Designing a nanobody against a putative Vibrio acetyltransferase

The surface our nanobody covers on this putative Vibrio acetyltransferase spans a glutamate-rich helix bearing aromatic side chains, neighboring strands and nearby loops. Structures and binding outcomes here are all computed, and none has been measured.

The target sequence: MDTVITTLNDSDKDNVFDLLTDPGVMRFLGPRRALTLAEAEEWFESAQFEKDRFPFRCAKSGELVGFCGMKIIEGKRDFGYFIRKKFWGKGLAKQMCQLALSQLSRRYDLSTFHIFIAENNIASQKVAQSLGWVKQKPYQNDHESGHLYQIVQE

The starting nanobody: QVQLQESGGGLVQAGGSLRLSCAASGRTFSIYAMGWFRQAPGKEREFVAAISVRGGSTKYVDSVKGRFTISRDNSKNTVYLEMNSLKPEDTAVYYCGALSDILLDWSKAGNYNYWGQGTQVTVSS

Predicted starting complex, target first:
Amino acid sequence: MDTVITTLNDSDKDNVFDLLTDPGVMRFLGPRRALTLAEAEEWFESAQFEKDRFPFRCAKSGELVGFCGMKIIEGKRDFGYFIRKKFWGKGLAKQMCQLALSQLSRRYDLSTFHIFIAENNIASQKVAQSLGWVKQKPYQNDHESGHLYQIVQE
Amino acid sequence: QVQLQESGGGLVQAGGSLRLSCAASGRTFSIYAMGWFRQAPGKEREFVAAISVRGGSTKYVDSVKGRFTISRDNSKNTVYLEMNSLKPEDTAVYYCGALSDILLDWSKAGNYNYWGQGTQVTVSS
Repeated sequence: MDTVITTLNDSDKDNVFDLLTDPGVMRFLGPRRALTLAEAEEWFESAQFEKDRFPFRCAKSGELVGFCGMKIIEGKRDFGYFIRKKFWGKGLAKQMCQLALSQLSRRYDLSTFHIFIAENNIASQKVAQSLGWVKQKPYQNDHESGHLYQIVQE
Repeated sequence: QVQLQESGGGLVQAGGSLRLSCAASGRTFSIYAMGWFRQAPGKEREFVAAISVRGGSTKYVDSVKGRFTISRDNSKNTVYLEMNSLKPEDTAVYYCGALSDILLDWSKAGNYNYWGQGTQVTVSS
């Protein structure tokens, strides 16, 4: 299954709601809880103007898959992704990271990216390993403990 | 990019009221969550209040609950802080900030992308 970077439009709204109201998706993201529909709608409106975090579509169906990119969080260039549950286990996280980083490398030194993965987020640890990212020092944010990872560019 | 300018500060007696305004220019104001922070001399910038993109959700630090009200008028690109029952400990420079990703913690100054220059509020006893 292949995914492509896209532009978010009004027909994607219900899929964004599906994404952000799912407690499984939100377990390691944002407030670590599912959003209400009202919160997801507000997020959808502002997400249409985001330039460093990209929406992704399924290449075949055109359906929204999720988001991947960089945000400034507490002064750091935080890189991450989140994917609708129906698209889990299909190798899409790796593809999204590769495509997003290809775009971001045009403007940023990727070695400066802050990548935190929680100790119990096994799926994201496997994605990081598959991308050749190097596990760094232990780190604790306001929500959980885990490790920082370093992007190695060739 | 959005530019923010606070106004409405000044000197007021304890128990008095004051209304701060924060006018935005540049990018679309209506895509940001907005917050008010304050900083007294020698202290770090402290969270005061925040309001969601459409105004449906608000947050306040406990010390101002029931006394301060945050609001916004997206047609005027302005956020307000209505401050009642003012106390000398409310004395500070008040800053407004804009936060582009509402999934982030609104009470953390480091999550805000843009800041105004601040307006002084002084509450005399």

Numbering runs sequentially along each chain, without an antibody scheme. Every swap is in the nanobody, whose binding loops are CDR1, CDR2 and CDR3. Each mutant is made from, and compared with, the working design, the best so far.

We begin in CDR3, with isoleucine 102 to histidine and leucine 103 to arginine. Both old residues touch the target's Trp43, with Ile102 also meeting Glu42 and Leu103 meeting Leu35. The bottom line is far poorer predicted binding. No reliable pose emerges, perhaps because this largely greasy patch suits neither added polarity nor added bulk.

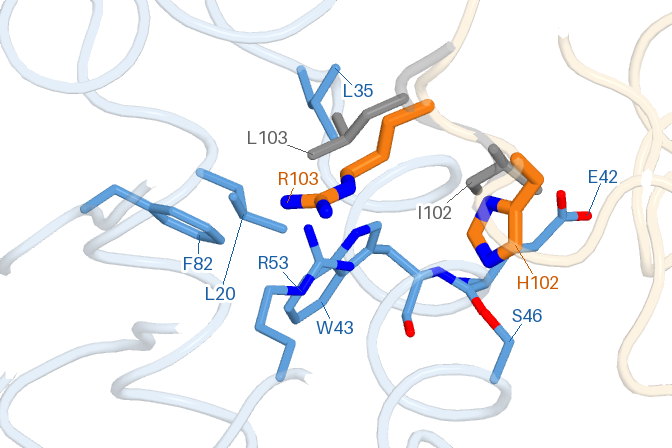
Swaps to His102 and Arg103, overlaid on the earlier pose near target Leu35, Glu42 and Trp43, with old side chains gray, new ones orange and target residues blue. Dashes in these pictures mark polar contacts in a single prediction; the text counts only contacts that most of the models share.

Serine 52 to threonine changes a CDR2 residue that hydrogen-bonds to the target's Glu42. From what the model says, binding is likely about the same. Threonine keeps the hydroxyl and the bond, and the binder's Ile102 gains contact with target Glu39. We keep serine.

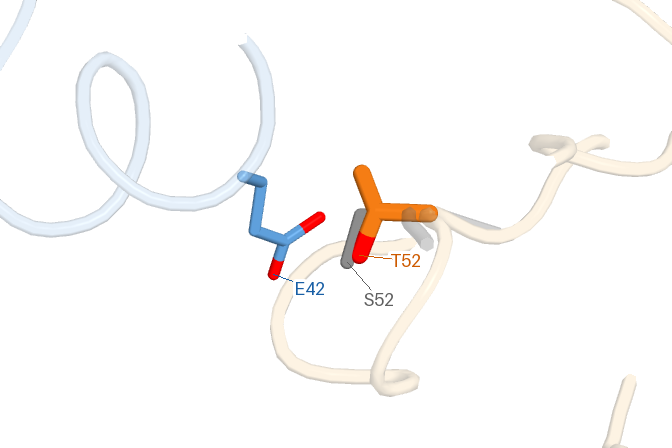
The swap to Thr52, with target Glu42.

Serine 52 to histidine alters the same partner of the target's Glu42. In the working design, this swap is predicted to impair binding severely. The model cannot place the mutant confidently, suggesting room for a small hydroxyl side chain but not a ring.

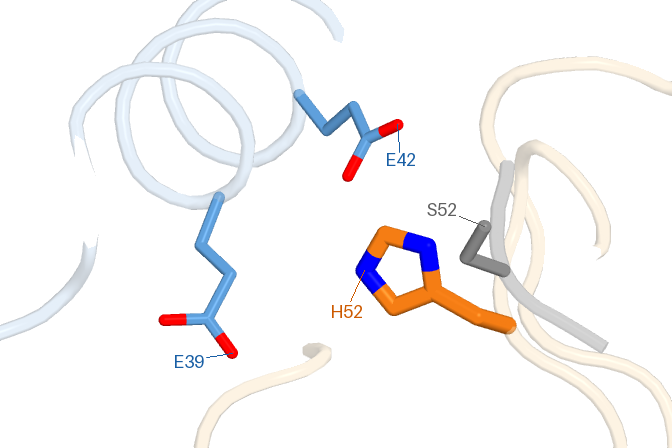
The swap to His52, with target Glu39 and Glu42.

Next come valine 53 to arginine in CDR2 and serine 107 to leucine in CDR3. Val53 rests against the target's Glu42, while Ser107 has no steady partner. The upshot is much weaker predicted binding, with no dependable pose. Arginine may be too large despite the nearby acids, but either swap could be responsible.

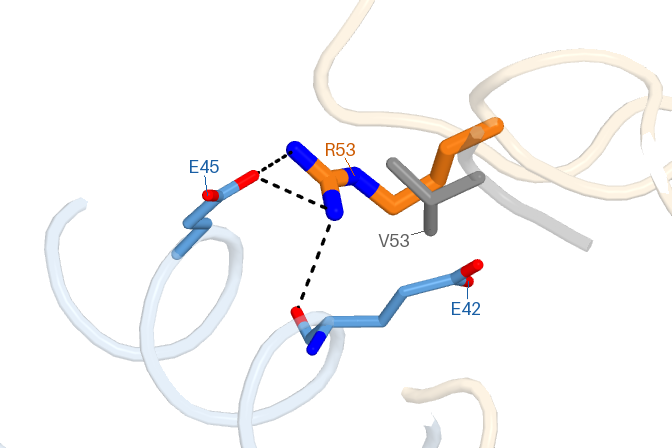
The swap to Arg53 in the binder, with target Glu42 and Glu45.

Arginine 54 to histidine replaces a CDR2 residue that forms salt bridges with the target's Glu41 and Glu45, touches Glu41 and Glu42, and makes a backbone hydrogen bond to Glu42. The model says this likely enhances binding. Histidine gives up Glu41, keeps the Glu42 contacts and hydrogen-bonds to Glu45. A compact polar ring may fit better than a long, flexible cation. This becomes the working design.

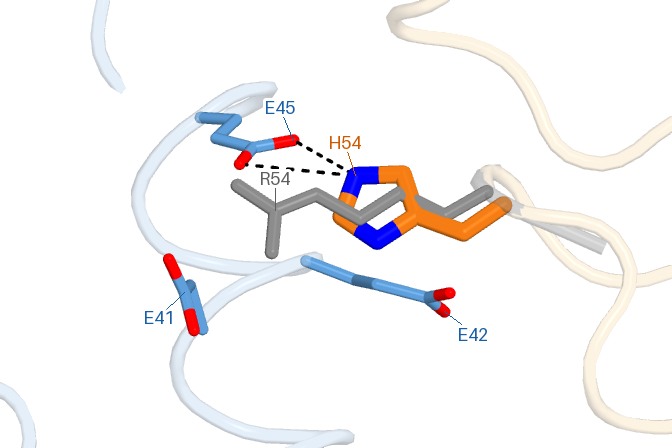
The swap to His54, with target Glu41, Glu42 and Glu45.

Glycine 110 to leucine changes a CDR3 residue whose backbone hydrogen-bonds to that of the target's Glu74 and Gly75. Placed in the working design, it boosts predicted binding. Those bonds disappear, but leucine lies against Glu74, plausibly burying the hydrocarbon part of that side chain. We carry it forward.

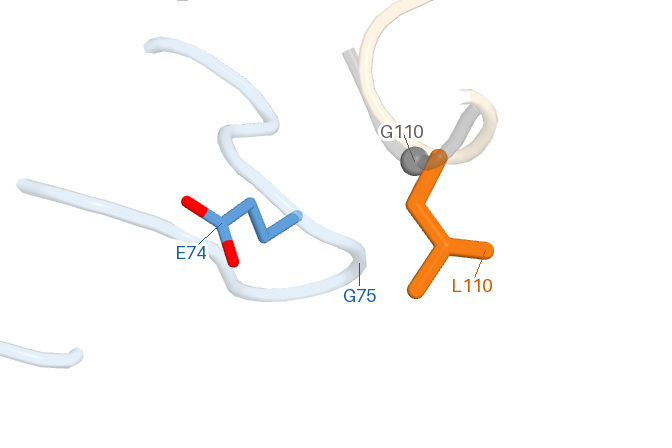
The swap to Leu110, with target Glu74 and Gly75.

Valine 53 to isoleucine enlarges a residue that now both touches the target's Glu42 and makes a backbone hydrogen bond to it. On balance, predicted binding is essentially unaffected. Both contacts persist, though the binder's Ile31 loses a backbone bond to target Ser46. The extra carbon seems to add little, and valine stays.

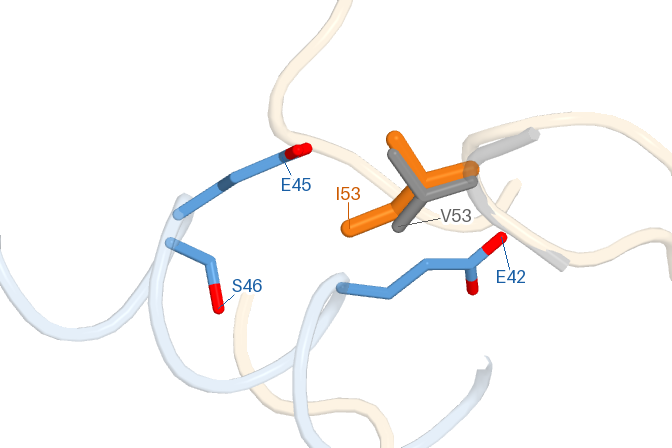
The swap to Ile53, with target Glu42, Glu45 and Ser46.

Now take valine 53 to glycine with histidine 54 to lysine. Both old residues contact the target's Glu42, and His54 also bonds to Glu45. According to the model, the pair likely diminishes binding. Lysine forms a salt bridge with Glu45 and the binder's Thr28 reaches target Phe49, but glycine holds Glu42 only through the backbone, and the Ile31 bond to target Ser46 goes. Lost packing or a looser loop may outweigh the new charge pair.

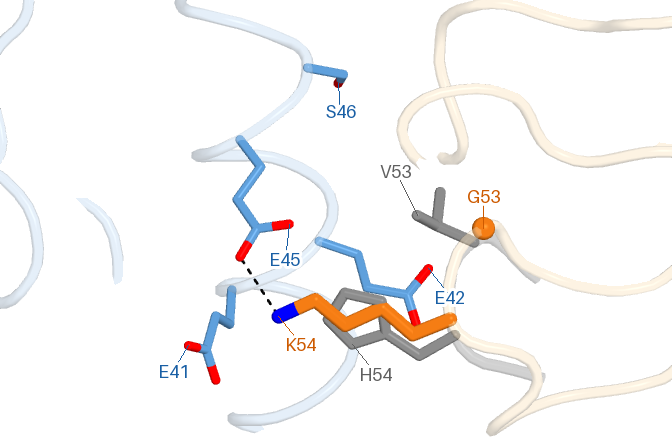
Swaps to Gly53 and Lys54, with target Glu41, Glu42, Glu45 and Ser46.

Aspartate 101 to glutamate lengthens a CDR3 residue that hydrogen-bonds to the target's Trp43, forms a salt bridge with the target's Arg53 and touches its Lys71. This swap greatly impairs modelled binding. Glutamate retains those partners, but the binder's Val53 loses its bond to target Glu42, and Ile102 leaves target Glu39. The added length probably displaces the surrounding loops.

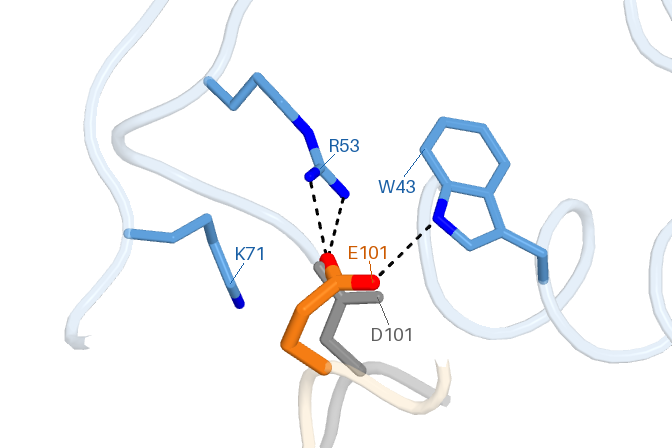
The swap to Glu101, with target Trp43, Arg53 and Lys71.

Asparagine 111 to histidine replaces a CDR3 residue hydrogen-bonded to the backbone of the target's Glu74. The verdict is far poorer predicted binding. Histidine touches and bonds to Glu74, but the binder's Asp101 and Ile31 lose their bonds to target Trp43 and Ss46, respectively. The ring may shift the binder's seating.

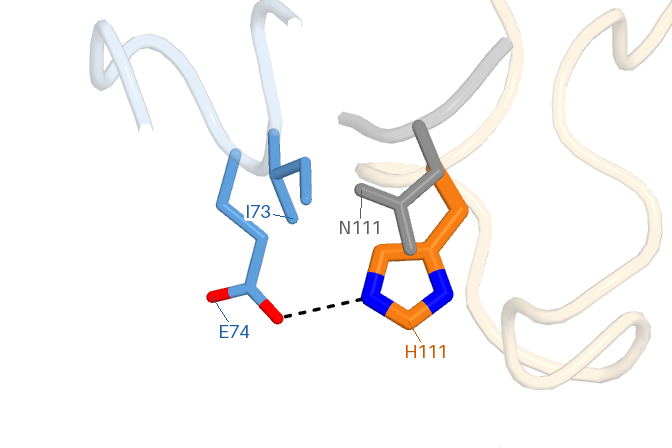
The swap to His111, with target Ile73 and Glu74.

In CDR2, consider valine 53 to proline with serine 57 to asparagine. Val53 touches and bonds to the target's Glu42, while Ser57 lacks a steady contact. The model suggests that the pair enhances binding. Proline still meets Glu42, without the backbone bond, and asparagine grazes target Glu39. The binder's Ile31 gains target Glu45, Ser100 takes over from Ile31 in bonding to target Ser46, and Ser52 loses its Glu42 bond. Proline may stiffen the loop usefully, though we cannot divide the credit. Both swaps enter the working design.

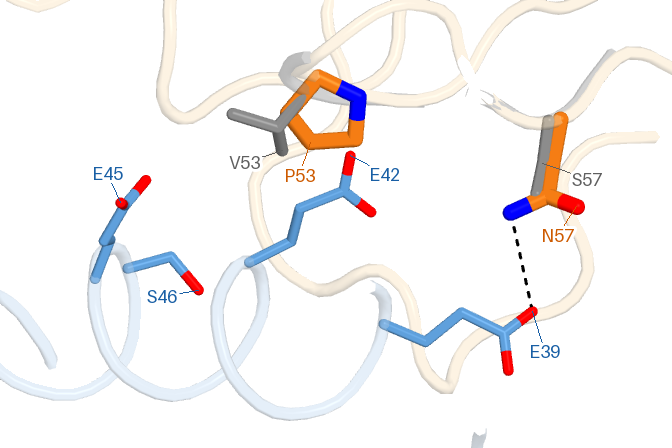
Swaps to Pro53 and Asn57, with target Glu39, Glu42, Glu45 and Ser46.

Isoleucine 102 to phenylalanine and leucine 103 to phenylalanine alter the pair covering the target's Leu35, Glu39, Glu42 and Trp43. Together they sharply reduce predicted binding, and no trustworthy pose results. Since phenylalanine is also greasy, shape and size seem to matter here.

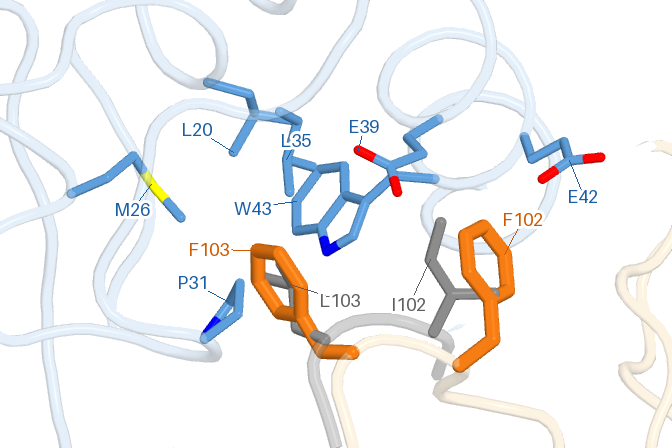
Swaps to Phe102 and Phe103, with target Leu35, Glu39, Glu42 and Trp43.

Aspartate 101 to methionine comes with asparagine 111 to valine. Asp101 bonds to the target's Trp43 and now forms salt bridges with its Arg53 and Lys71, while Asn111 holds the backbone of target Glu74. The result is much poorer predicted binding. The pose is uncertain, plausibly because neither new side chain can replace those polar links.

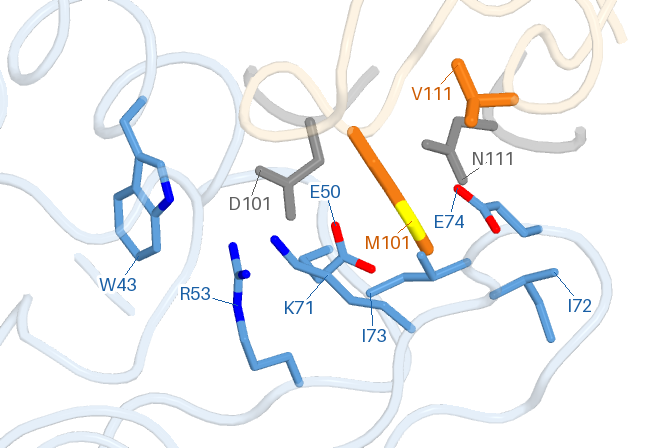
Swaps to Met101 and Val111, with target Trp43, Arg53, Lys71 and Glu74.

Lysine 108 to tyrosine changes a CDR3 residue that touches the target's Glu74 and forms a salt bridge with its Asp142. By the model's account, this likely weakens binding. Tyrosine touches both and hydrogen-bonds to Asp142, but a neutral ring probably suits these acids less than a positive charge.

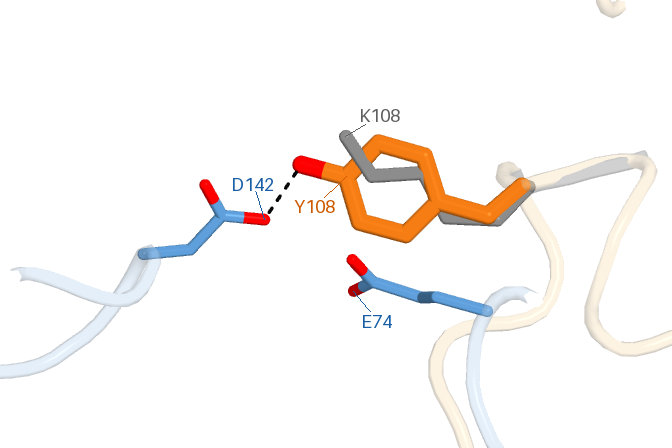
The swap to Tyr108, with target Glu74 and Asp142.

Proline 53 to aspartate and histidine 54 to tyrosine replace residues resting on the target's Glu42, with His54 also bonded to Glu42 and Glu45. In the working design, they severely impair predicted binding. The model finds no convincing placement. Aspartate may be repelled by the glutamates, or tyrosine may crowd them.

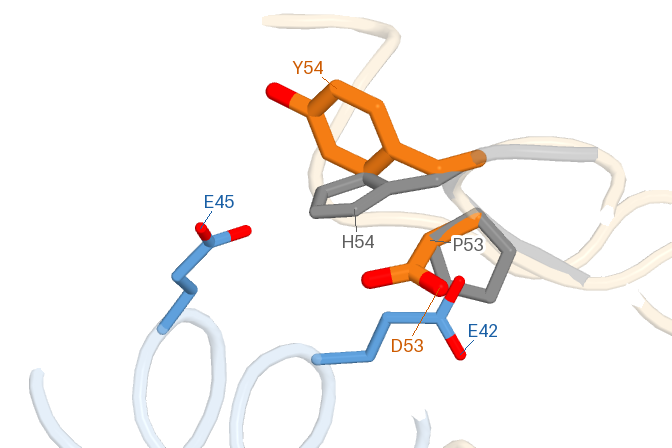
Swaps to Asp53 and Tyr54, overlaid on the earlier pose near target Glu42 and Glu45.

Leucine 110 to phenylalanine enlarges a side chain lying against the target's Glu74. The bottom line is far weaker predicted binding. That contact survives, but the binder's Ser100 and Asp101 lose their bonds to target Ser46 and Trp43, and Ile102 leaves target Glu39. The ring may push CDR3 out of position.

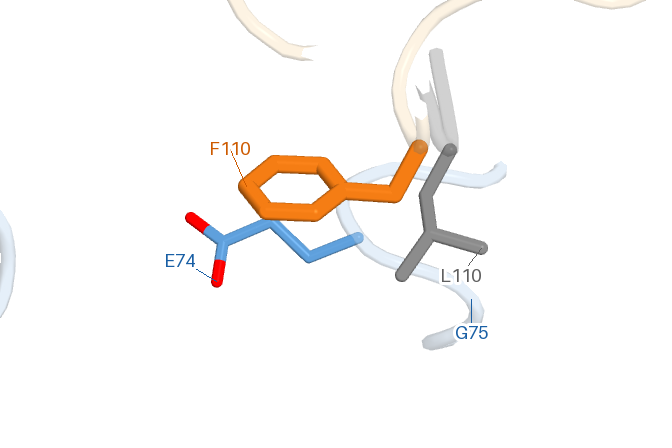
The swap to Phe110, with target Glu74 and Gly75.

Isoleucine 31 to proline changes a CDR1 residue touching the target's Glu45, Ser46 and Phe49. The model says this likely diminishes binding greatly. Proline loses Glu45, and the binder's Ile102 loses target Glu39. Shorter reach or a constrained backbone could explain the decline.

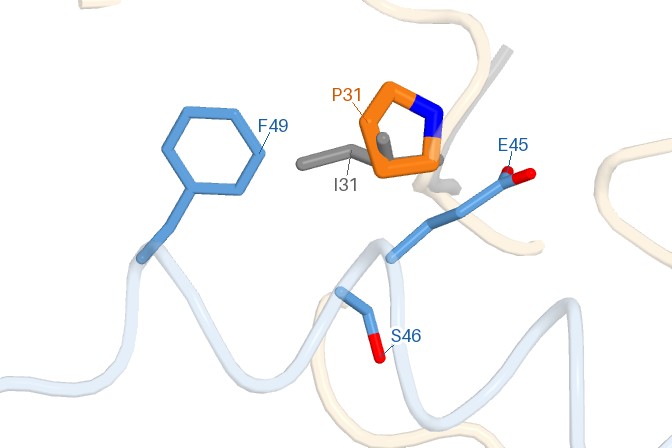
The swap to Pro31, with target Glu45, Ser46 and Phe49.

The best design overall carries Pro53, His54, Asn57 and Leu110. It has a confidently modelled interface and is predicted to bind far better than the start.

Its sequence: QVQLQESGGGLVQAGGSLRLSCAASGRTFSIYAMGWFRQAPGKEREFVAAISPHGGNTKYVDSVKGRFTISRDNSKNTVYLEMNSLKPEDTAVYYCGALSDILLDWSKALNYNYWGQGTQVTVSS

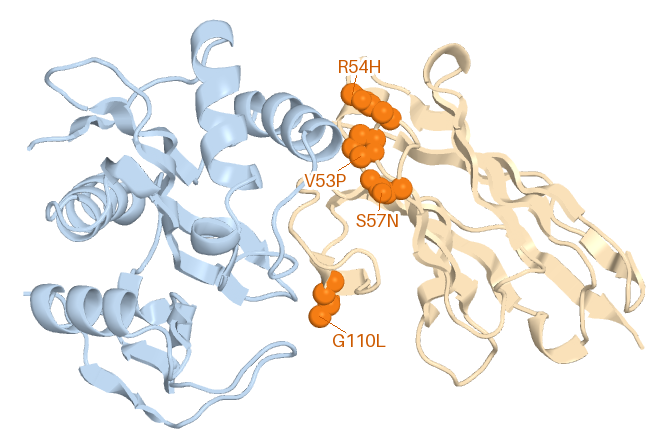
The final complex, with the target pale blue, the binder pale orange and side chains that differ from the start as orange spheres.

What does this target want? The predictions favor a short acid at binder position 101, facing the target's Trp43, Arg53 and Lys71, with branched aliphatic residues at 102 and 103 over the target's Trp43 and Leu35. Along the target's acidic helix, they favor isoleucine at 31, a small hydroxyl at 52, a compact nonpolar residue at 53 (proline did best, paired with Asn57) and histidine at 54. Around the target's Glu74 and Asp142, they favor lysine at 108, leucine at 110 and asparagine at 111.

They argue against rings at binder positions 52, 108, 110 and 111, proline at 31 and a longer acid at 101. Judging from paired swaps only, they also discourage charge at 53 and bulkier or polar residues at 102 and 103. Even on this acidic surface, the predictions often favor close fit over another salt bridge.